The target is an acyl carrier protein from Cyanophyceae, or possibly one domain of it: MWRSLKNFFSSLWTYSDLSPDLRMRGRVNKALRHRPNLTVTEWHQTLWQSHEVAEVISEFVYQKMRAYSGVEFGRVRPGDRLNEDLHLPLICWFDWESSFCEEFYNSFGIDLEMAFDAGEFTTLGDLVLFLNRQLLSVNHS

The starting binder is a nanobody, numbered sequentially along its chain: QVQLVESGGGLVQAGGSLRLSCAASGSISSFLILGWYRQAPGKQRELVAAILSDGYINYADSVKGRFTLSRDNAKNTVYLQMNSLKPEDTAVYYCNVKGKHRYWGQGTQVTVSS

Predicted starting complex, target first:
Amino acid sequence: MWRSLKNFFSSLWTYSDLSPDLRMRGRVNKALRHRPNLTVTEWHQTLWQSHEVAEVISEFVYQKMRAYSGVEFGRVRPGDRLNEDLHLPLICWFDWESSFCEEFYNSFGIDLEMAFDAGEFTTLGDLVLFLNRQLLSVNHS
Amino acid sequence: QVQLVESGGGLVQAGGSLRLSCAASGSISSFLILGWYRQAPGKQRELVAAILSDGYINYADSVKGRFTLSRDNAKNTVYLQMNSLKPEDTAVYYCNVKGKHRYWGQGTQVTVSS
Repeated sequence: MWRSLKNFFSSLWTYSDLSPDLRMRGRVNKALRHRPNLTVTEWHQTLWQSHEVAEVISEFVYQKMRAYSGVEFGRVRPGDRLNEDLHLPLICWFDWESSFCEEFYNSFGIDLEMAFDAGEFTTLGDLVLFLNRQLLSVNHS
Repeated sequence: QVQLVESGGGLVQAGGSLRLSCAASGSISSFLILGWYRQAPGKQRELVAAILSDGYINYADSVKGRFTLSRDNAKNTVYLQMNSLKPEDTAVYYCNVKGKHRYWGQGTQVTVSS
């Protein structure tokens, strides 16, 4: 998925319109602050390993979503809703999905292009399990 | 410097129930992660259930709906209620707590006969 020139020209906004909503990012992190902030290893071992999620998948999600959203991802749980709890459309860079798919391809050789739509996932768990299924289907074929 | 003592293991027929207890020598309210692991002969140790300091609980898929993790902070004790036991649940069960350091109990044997 390429950022289209049509979207760029129709969105000749100020730089701030293309930037993450830093107030909302602060609110999301504040809402999560009471939770323990797990390291990526603890996050994998405690939340994902028991669901047959490969460590490389949970690590990818942890690092990339932390980078795109600015959320302390060690506090995020599988049941957190991407839109209603984490507010990803507001707090991530506006074209983060394209970067996410490109980095996933660079890491795993798997093209998510037409299958990936963050709006189709309700929770973080839905996203992680989807990605893990993509990895497992390639490794078994 | 935390000591963990598991109890409640034993032999039980398939479909039966057991309740494991893990008594800690110190306050469990200060730990980040409290949980149970198990290791069957010839297999790797696997997480059964974990509770985080904020009350979030994760269960392994193989035990979800059958096992219930709970804690009693006043007694510094973590519990695992195991219902509808299957022969594949046979393992040594280990209590684990993680704060700044990770501590393990010595384990308690659970054997489920068919």

The site on the target combines helical residues (Glu42, Gln45, Thr46 and Leu47) with loop residues (His34 through Thr39, Ser50, His51, Arg77 and Pro78). Every structure and every change in binding here is predicted, not measured. Each variant is built on, and compared with, the best design so far, which we call the parent sequence.

## Variant 1: positions 58 and 59

We begin in the binder's CDR2 with Asn58→Gln and Tyr59→Thr. Asn58 hydrogen-bonds to the target's Ser50, His51 and Thr46 backbone, while Tyr59 only grazes Ser50 and His51.

Predicted affinity is far lower, and no reliable pose emerges. Glutamine may be too long for those hydrogen bonds, though either swap could be responsible.

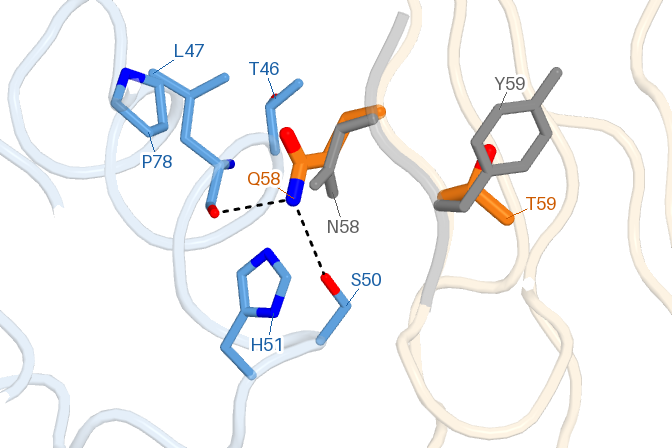
Asn58→Gln and Tyr59→Thr near target Thr46, Ser50 and His51, with old side chains gray, new ones orange and target residues blue. Throughout, dashed lines are the polar contacts of just the one model drawn; a bond that most other predictions lack is treated as absent in the text.

## Variant 2: positions 56 and 100

Next come Tyr56→Phe in CDR2 and Lys100→Asp in CDR3. Tyr56 rests against the target's Leu47, Arg77 and Pro78; Lys100 has no lasting contact.

The pair is predicted to stabilize the complex, and this becomes the parent sequence. Phe56 keeps Leu47 and Arg77 but loses Pro78, and the binder's Ile33 gains contact with target Glu42. Asp100 makes no steady contact, and we cannot yet divide the credit.

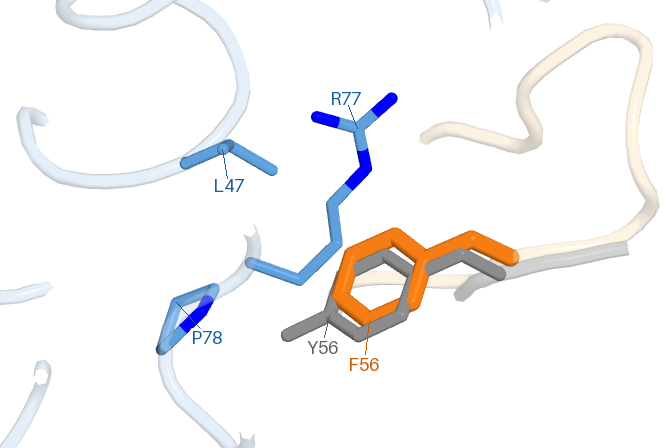
Tyr56→Phe beside target Leu47, Arg77 and Pro78.

## Variant 3: position 56

Phe56→Tyr restores the hydroxyl to the ring that lies against target Leu47 and Arg77.

Predicted affinity is higher, so tyrosine stays. Its partners are unchanged, but the hydroxyl may suit the polar surroundings of Arg77. Only Lys100→Asp now separates us from the start, so the earlier gain appears to belong to that swap.

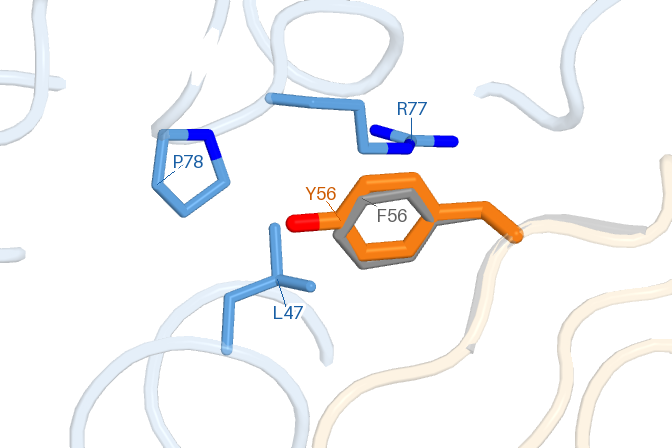
Phe56→Tyr with target Leu47, Arg77 and Pro78.

## Variant 4: position 32

In CDR1, Leu32→Lys replaces a side chain that touches the target's Pro36 and Leu38.

The swap is predicted to stabilize the complex and joins the parent sequence. Lysine keeps both contacts and adds a salt bridge to target Glu42. Its carbon chain probably does leucine's job while its charged tip reaches the acid.

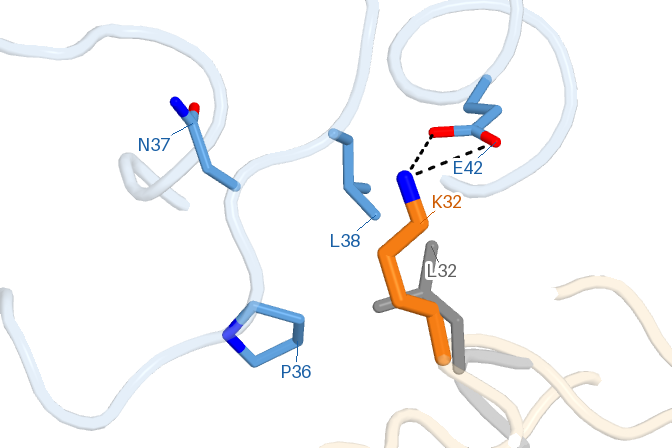
Leu32→Lys among target Pro36, Asn37, Leu38 and Glu42.

## Variant 5: position 34

Leu34→Met changes a CDR1 residue with no steady hold on the target.

Predicted affinity is lower, and we keep leucine. Methionine makes no lasting contact either, so the interface offers no explanation; packing inside the nanobody may be involved.

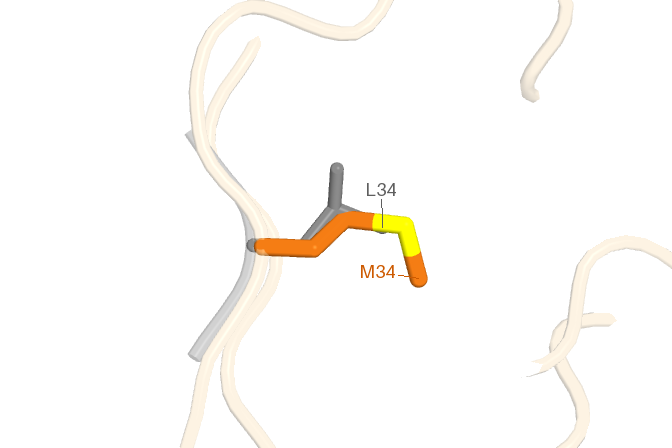
Leu34→Met, with no target residue near enough to draw.

## Variant 6: positions 32 and 54

Now we combine Lys32→Tyr with Asp54→Tyr. Lys32 touches target Pro36 and Leu38 and pairs with Glu42, while Asp54, in CDR2, sits against Arg35 and Pro36.

Together they are predicted to destabilize the complex severely, leaving its arrangement uncertain. Tyrosine cannot form the salt bridge, and two large rings may crowd the target loop.

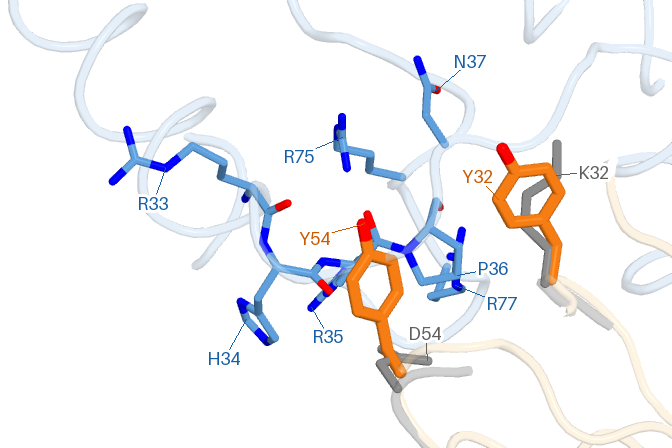
Lys32→Tyr and Asp54→Tyr, overlaid on the parent's pose near target Arg35, Pro36 and Asn37.

## Variant 7: position 54

Asp54→Leu alters only the residue beside target Arg35 and Pro36.

Predicted affinity is much lower, with no dependable pose. Leucine is similar in size but greasy, which suggests that aspartate's charge or polarity matters beside this arginine-rich surface, even without a modelled salt bridge.

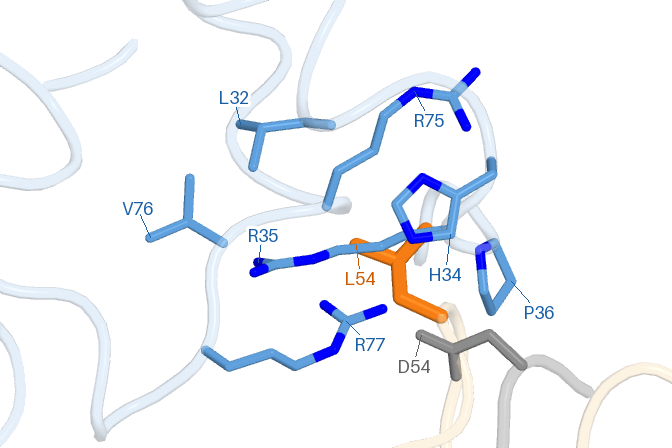
Asp54→Leu, overlaid on the parent's pose near target Arg35, Pro36 and Arg77.

## Variant 8: position 53

One step back along CDR2, Ser53→Phe replaces a residue that just brushes target Pro36.

This is predicted to destabilize the complex greatly, and the binder finds no convincing placement. A light contact need not mean spare room: the ring may crowd the target or distort CDR2.

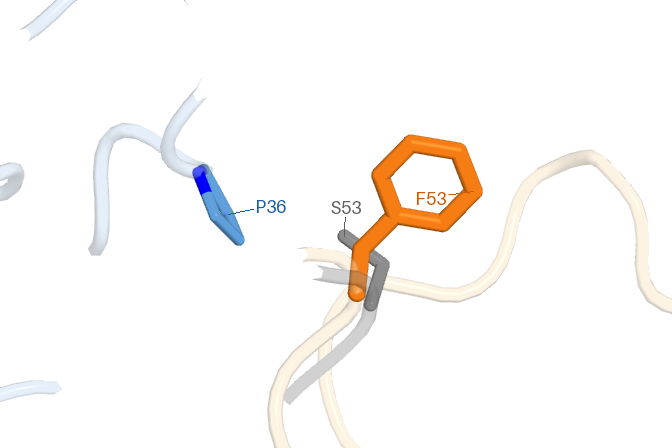
Ser53→Phe next to target Pro36.

## Variant 9: position 56

Tyr56→Asp puts a short acid where the ring meets target Leu47 and Arg77.

Predicted affinity is far lower, and the pose is unresolved. An acid might seem a natural partner for Arg77, but it probably cannot replace the broad surface covering Leu47.

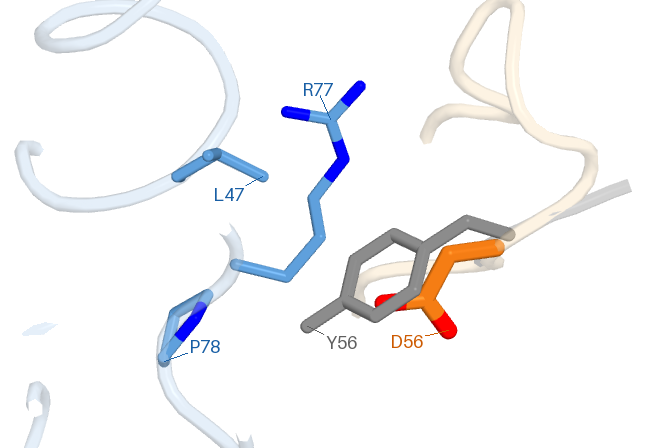
Tyr56→Asp, overlaid on the parent's pose by target Leu47, Arg77 and Pro78.

## Variant 10: positions 53 and 54

Here Ser53→Gly accompanies Asp54→Tyr. The serine skims target Pro36, and the aspartate contacts Arg35 and Pro36.

The combination is predicted to destabilize the complex sharply, with no trustworthy pose. Losing aspartate could be enough, though glycine may also loosen the loop.

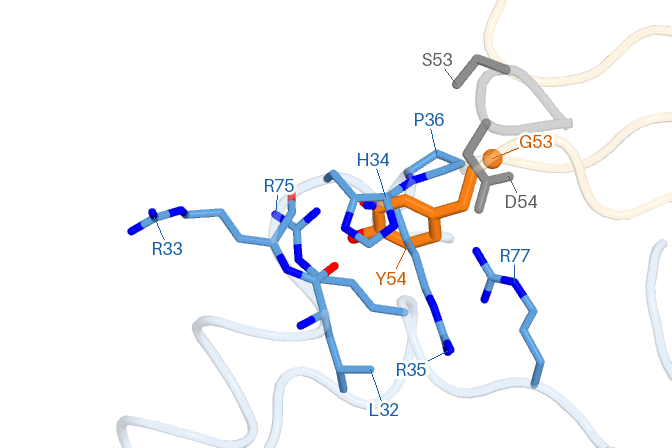
Ser53→Gly and Asp54→Tyr, overlaid on the parent's pose near target His34, Arg35 and Pro36.

## Variant 11: positions 33 and 54

We turn to Ile33→Thr with Asp54→Ala. Ile33, in CDR1, leans on target Leu38 and Glu42, and Asp54 on Arg35 and Pro36.

Again predicted affinity is much lower and the placement uncertain. Threonine offers Leu38 less hydrophobic surface and alanine removes the acid; either could account for the loss.

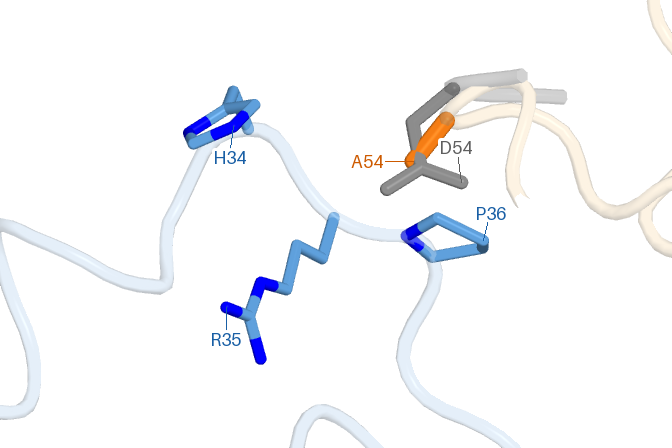
Asp54→Ala, overlaid on the parent's pose by target His34, Arg35 and Pro36.

## Variant 12: position 52

Leu52→Phe enlarges a CDR2 residue nestled among the target's Pro36, Leu38 and Arg77.

The result is a far lower predicted affinity, although we do have a pose to inspect. Phe52 keeps Pro36 and Leu38 but trades Arg77 for target Leu47, and the binder's Ile33 shifts from Glu42 to Thr46. The ring seems too bulky, nudging the interface out of register.

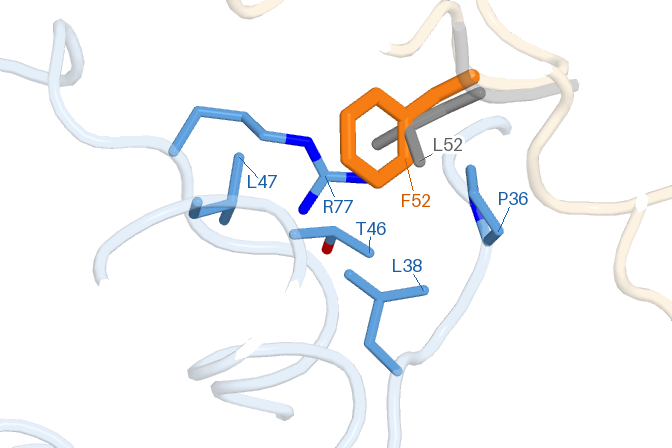
Leu52→Phe amid target Pro36, Leu38, Leu47 and Arg77.

## Variant 13: positions 54 and 56

Asp54→Gln and Tyr56→Leu change the residues that meet target Arg35 and Pro36, and Leu47 and Arg77, respectively.

They are predicted to destabilize the complex heavily, and no clear pose remains. Glutamine is polar but uncharged, and leucine hydrophobic but not flat, so each may lack something its position needs.

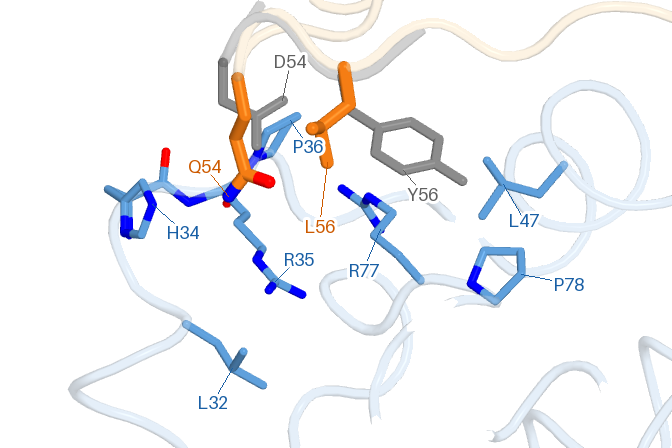
Asp54→Gln and Tyr56→Leu, overlaid on the parent's pose near target Arg35, Pro36, Leu47 and Arg77.

## Variant 14: positions 59 and 102

Now take Tyr59→Ser with Arg102→Glu. Tyr59 lightly touches target Ser50 and His51, and Arg102, in CDR3, hydrogen-bonds to Gln45.

Predicted affinity is higher, and both swaps enter the parent sequence. Ser59 makes the same faint contacts, Glu102 has no steady partner, and the binder's Lys98 loses its salt bridge to target Glu42. These contacts do not explain the gain, and neither swap can claim it alone.

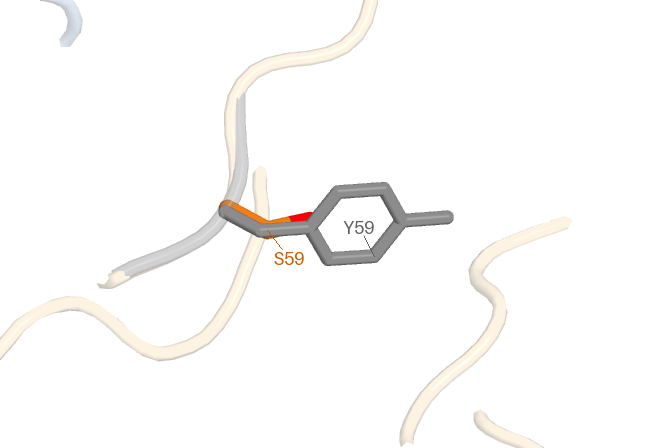
Tyr59→Ser, with no target residue close enough to show.

## Variant 15: positions 33 and 54

Ile33→Ala and Asp54→Thr replace the side chains against target Leu38 and Glu42, and against Arg35 and Pro36.

This pair is predicted to destabilize the complex markedly, with no settled pose. Alanine may leave a gap by Leu38, but aspartate is lost too, so Ile33's own importance remains unclear.

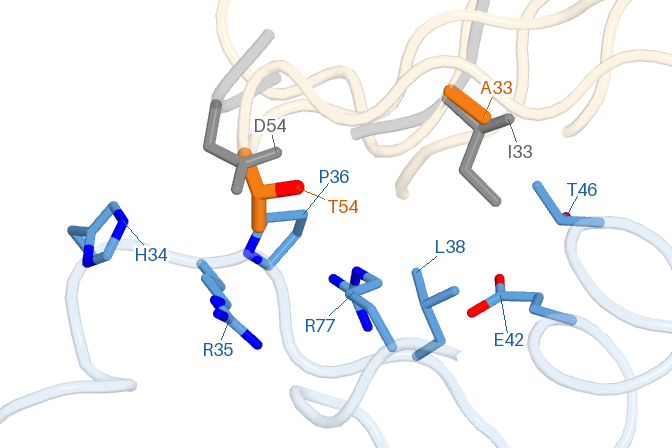
Ile33→Ala and Asp54→Thr, overlaid on the parent's pose near target Arg35, Pro36, Leu38 and Glu42.

## Variant 16: position 56

Tyr56→Arg brings a positive charge to the contact with target Leu47 and Arg77.

Predicted affinity is far lower, and the binder cannot be placed reliably. Repulsion from Arg77 may contribute, but since aspartate also fares badly, the missing aromatic ring is the likelier common cause.

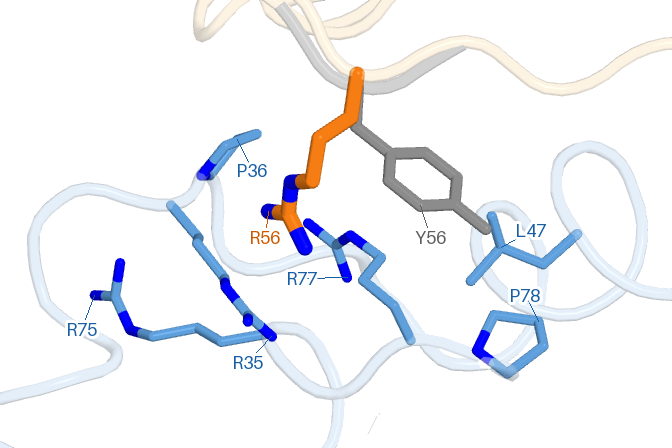
Tyr56→Arg, overlaid on the parent's pose by target Leu47, Arg77 and Pro78.

## Variant 17: positions 52 and 56

Leu52→Ala comes with Tyr56→Leu. Leu52 currently touches target Pro36 and Arg77, and Tyr56 touches Leu47 and Arg77.

A large destabilization of the complex is predicted, with no credible pose. Shrinking both side chains probably hollows out the packing around Arg77, though we cannot separate their effects.

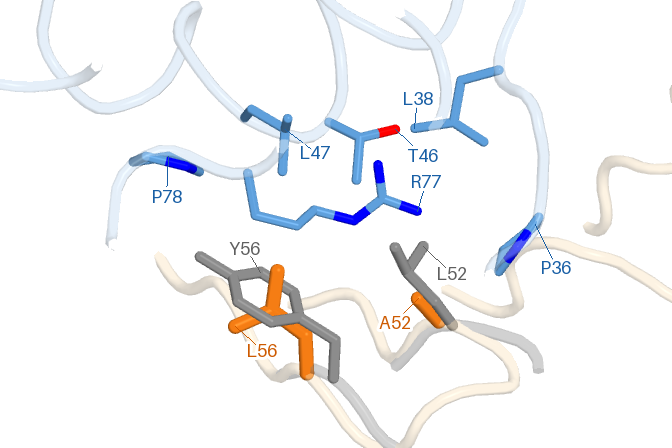
Leu52→Ala and Tyr56→Leu near target Pro36, Leu47 and Arg77.

## What the predictions favor

The best design overall is variant 14, which carries Leu32→Lys, Tyr59→Ser, Lys100→Asp and Arg102→Glu: QVQLVESGGGLVQAGGSLRLSCAASGSISSFKILGWYRQAPGKQRELVAAILSDGYINSADSVKGRFTLSRDNAKNTVYLQMNSLKPEDTAVYYCNVKGDHEYWGQGTQVTVSS

Its predicted affinity is far higher than the starting binder's, and its interface is modelled with confidence.

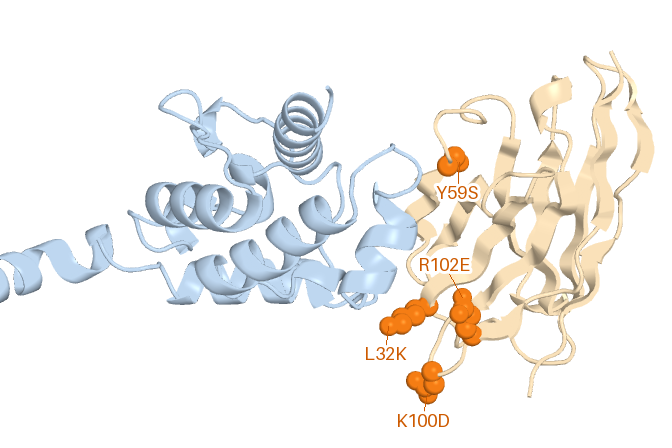
The final complex, with the target pale blue, the binder pale orange and side chains that differ from the start as orange spheres.

So what does this target want? In CDR2, the predictions favor a medium-sized hydrophobic leucine at 52 against target Pro36 and Arg77, a small serine at 53, and aspartate at 54 beside Arg35. Position 56 needs an aromatic ring over target Leu47 and Arg77, preferably tyrosine.

In CDR1, they favor lysine at 32, which in the final model touches target Pro36, hydrogen-bonds to the Asn37 backbone and pairs with Glu42. The binder's Ile33 and Asn58 are worth keeping for packing and hydrogen bonding respectively, though neither is changed alone. From the framework, binder Leu47 rests on target Thr46, and Asp61 hydrogen-bonds to target His51. Acidic residues at 100 and 102 suit CDR3 without steady contacts, with clearer evidence for 100.

The predictions argue against bulky rings at 52 or 53, a charged side chain at 56, methionine at 34, and giving up the aspartate at 54.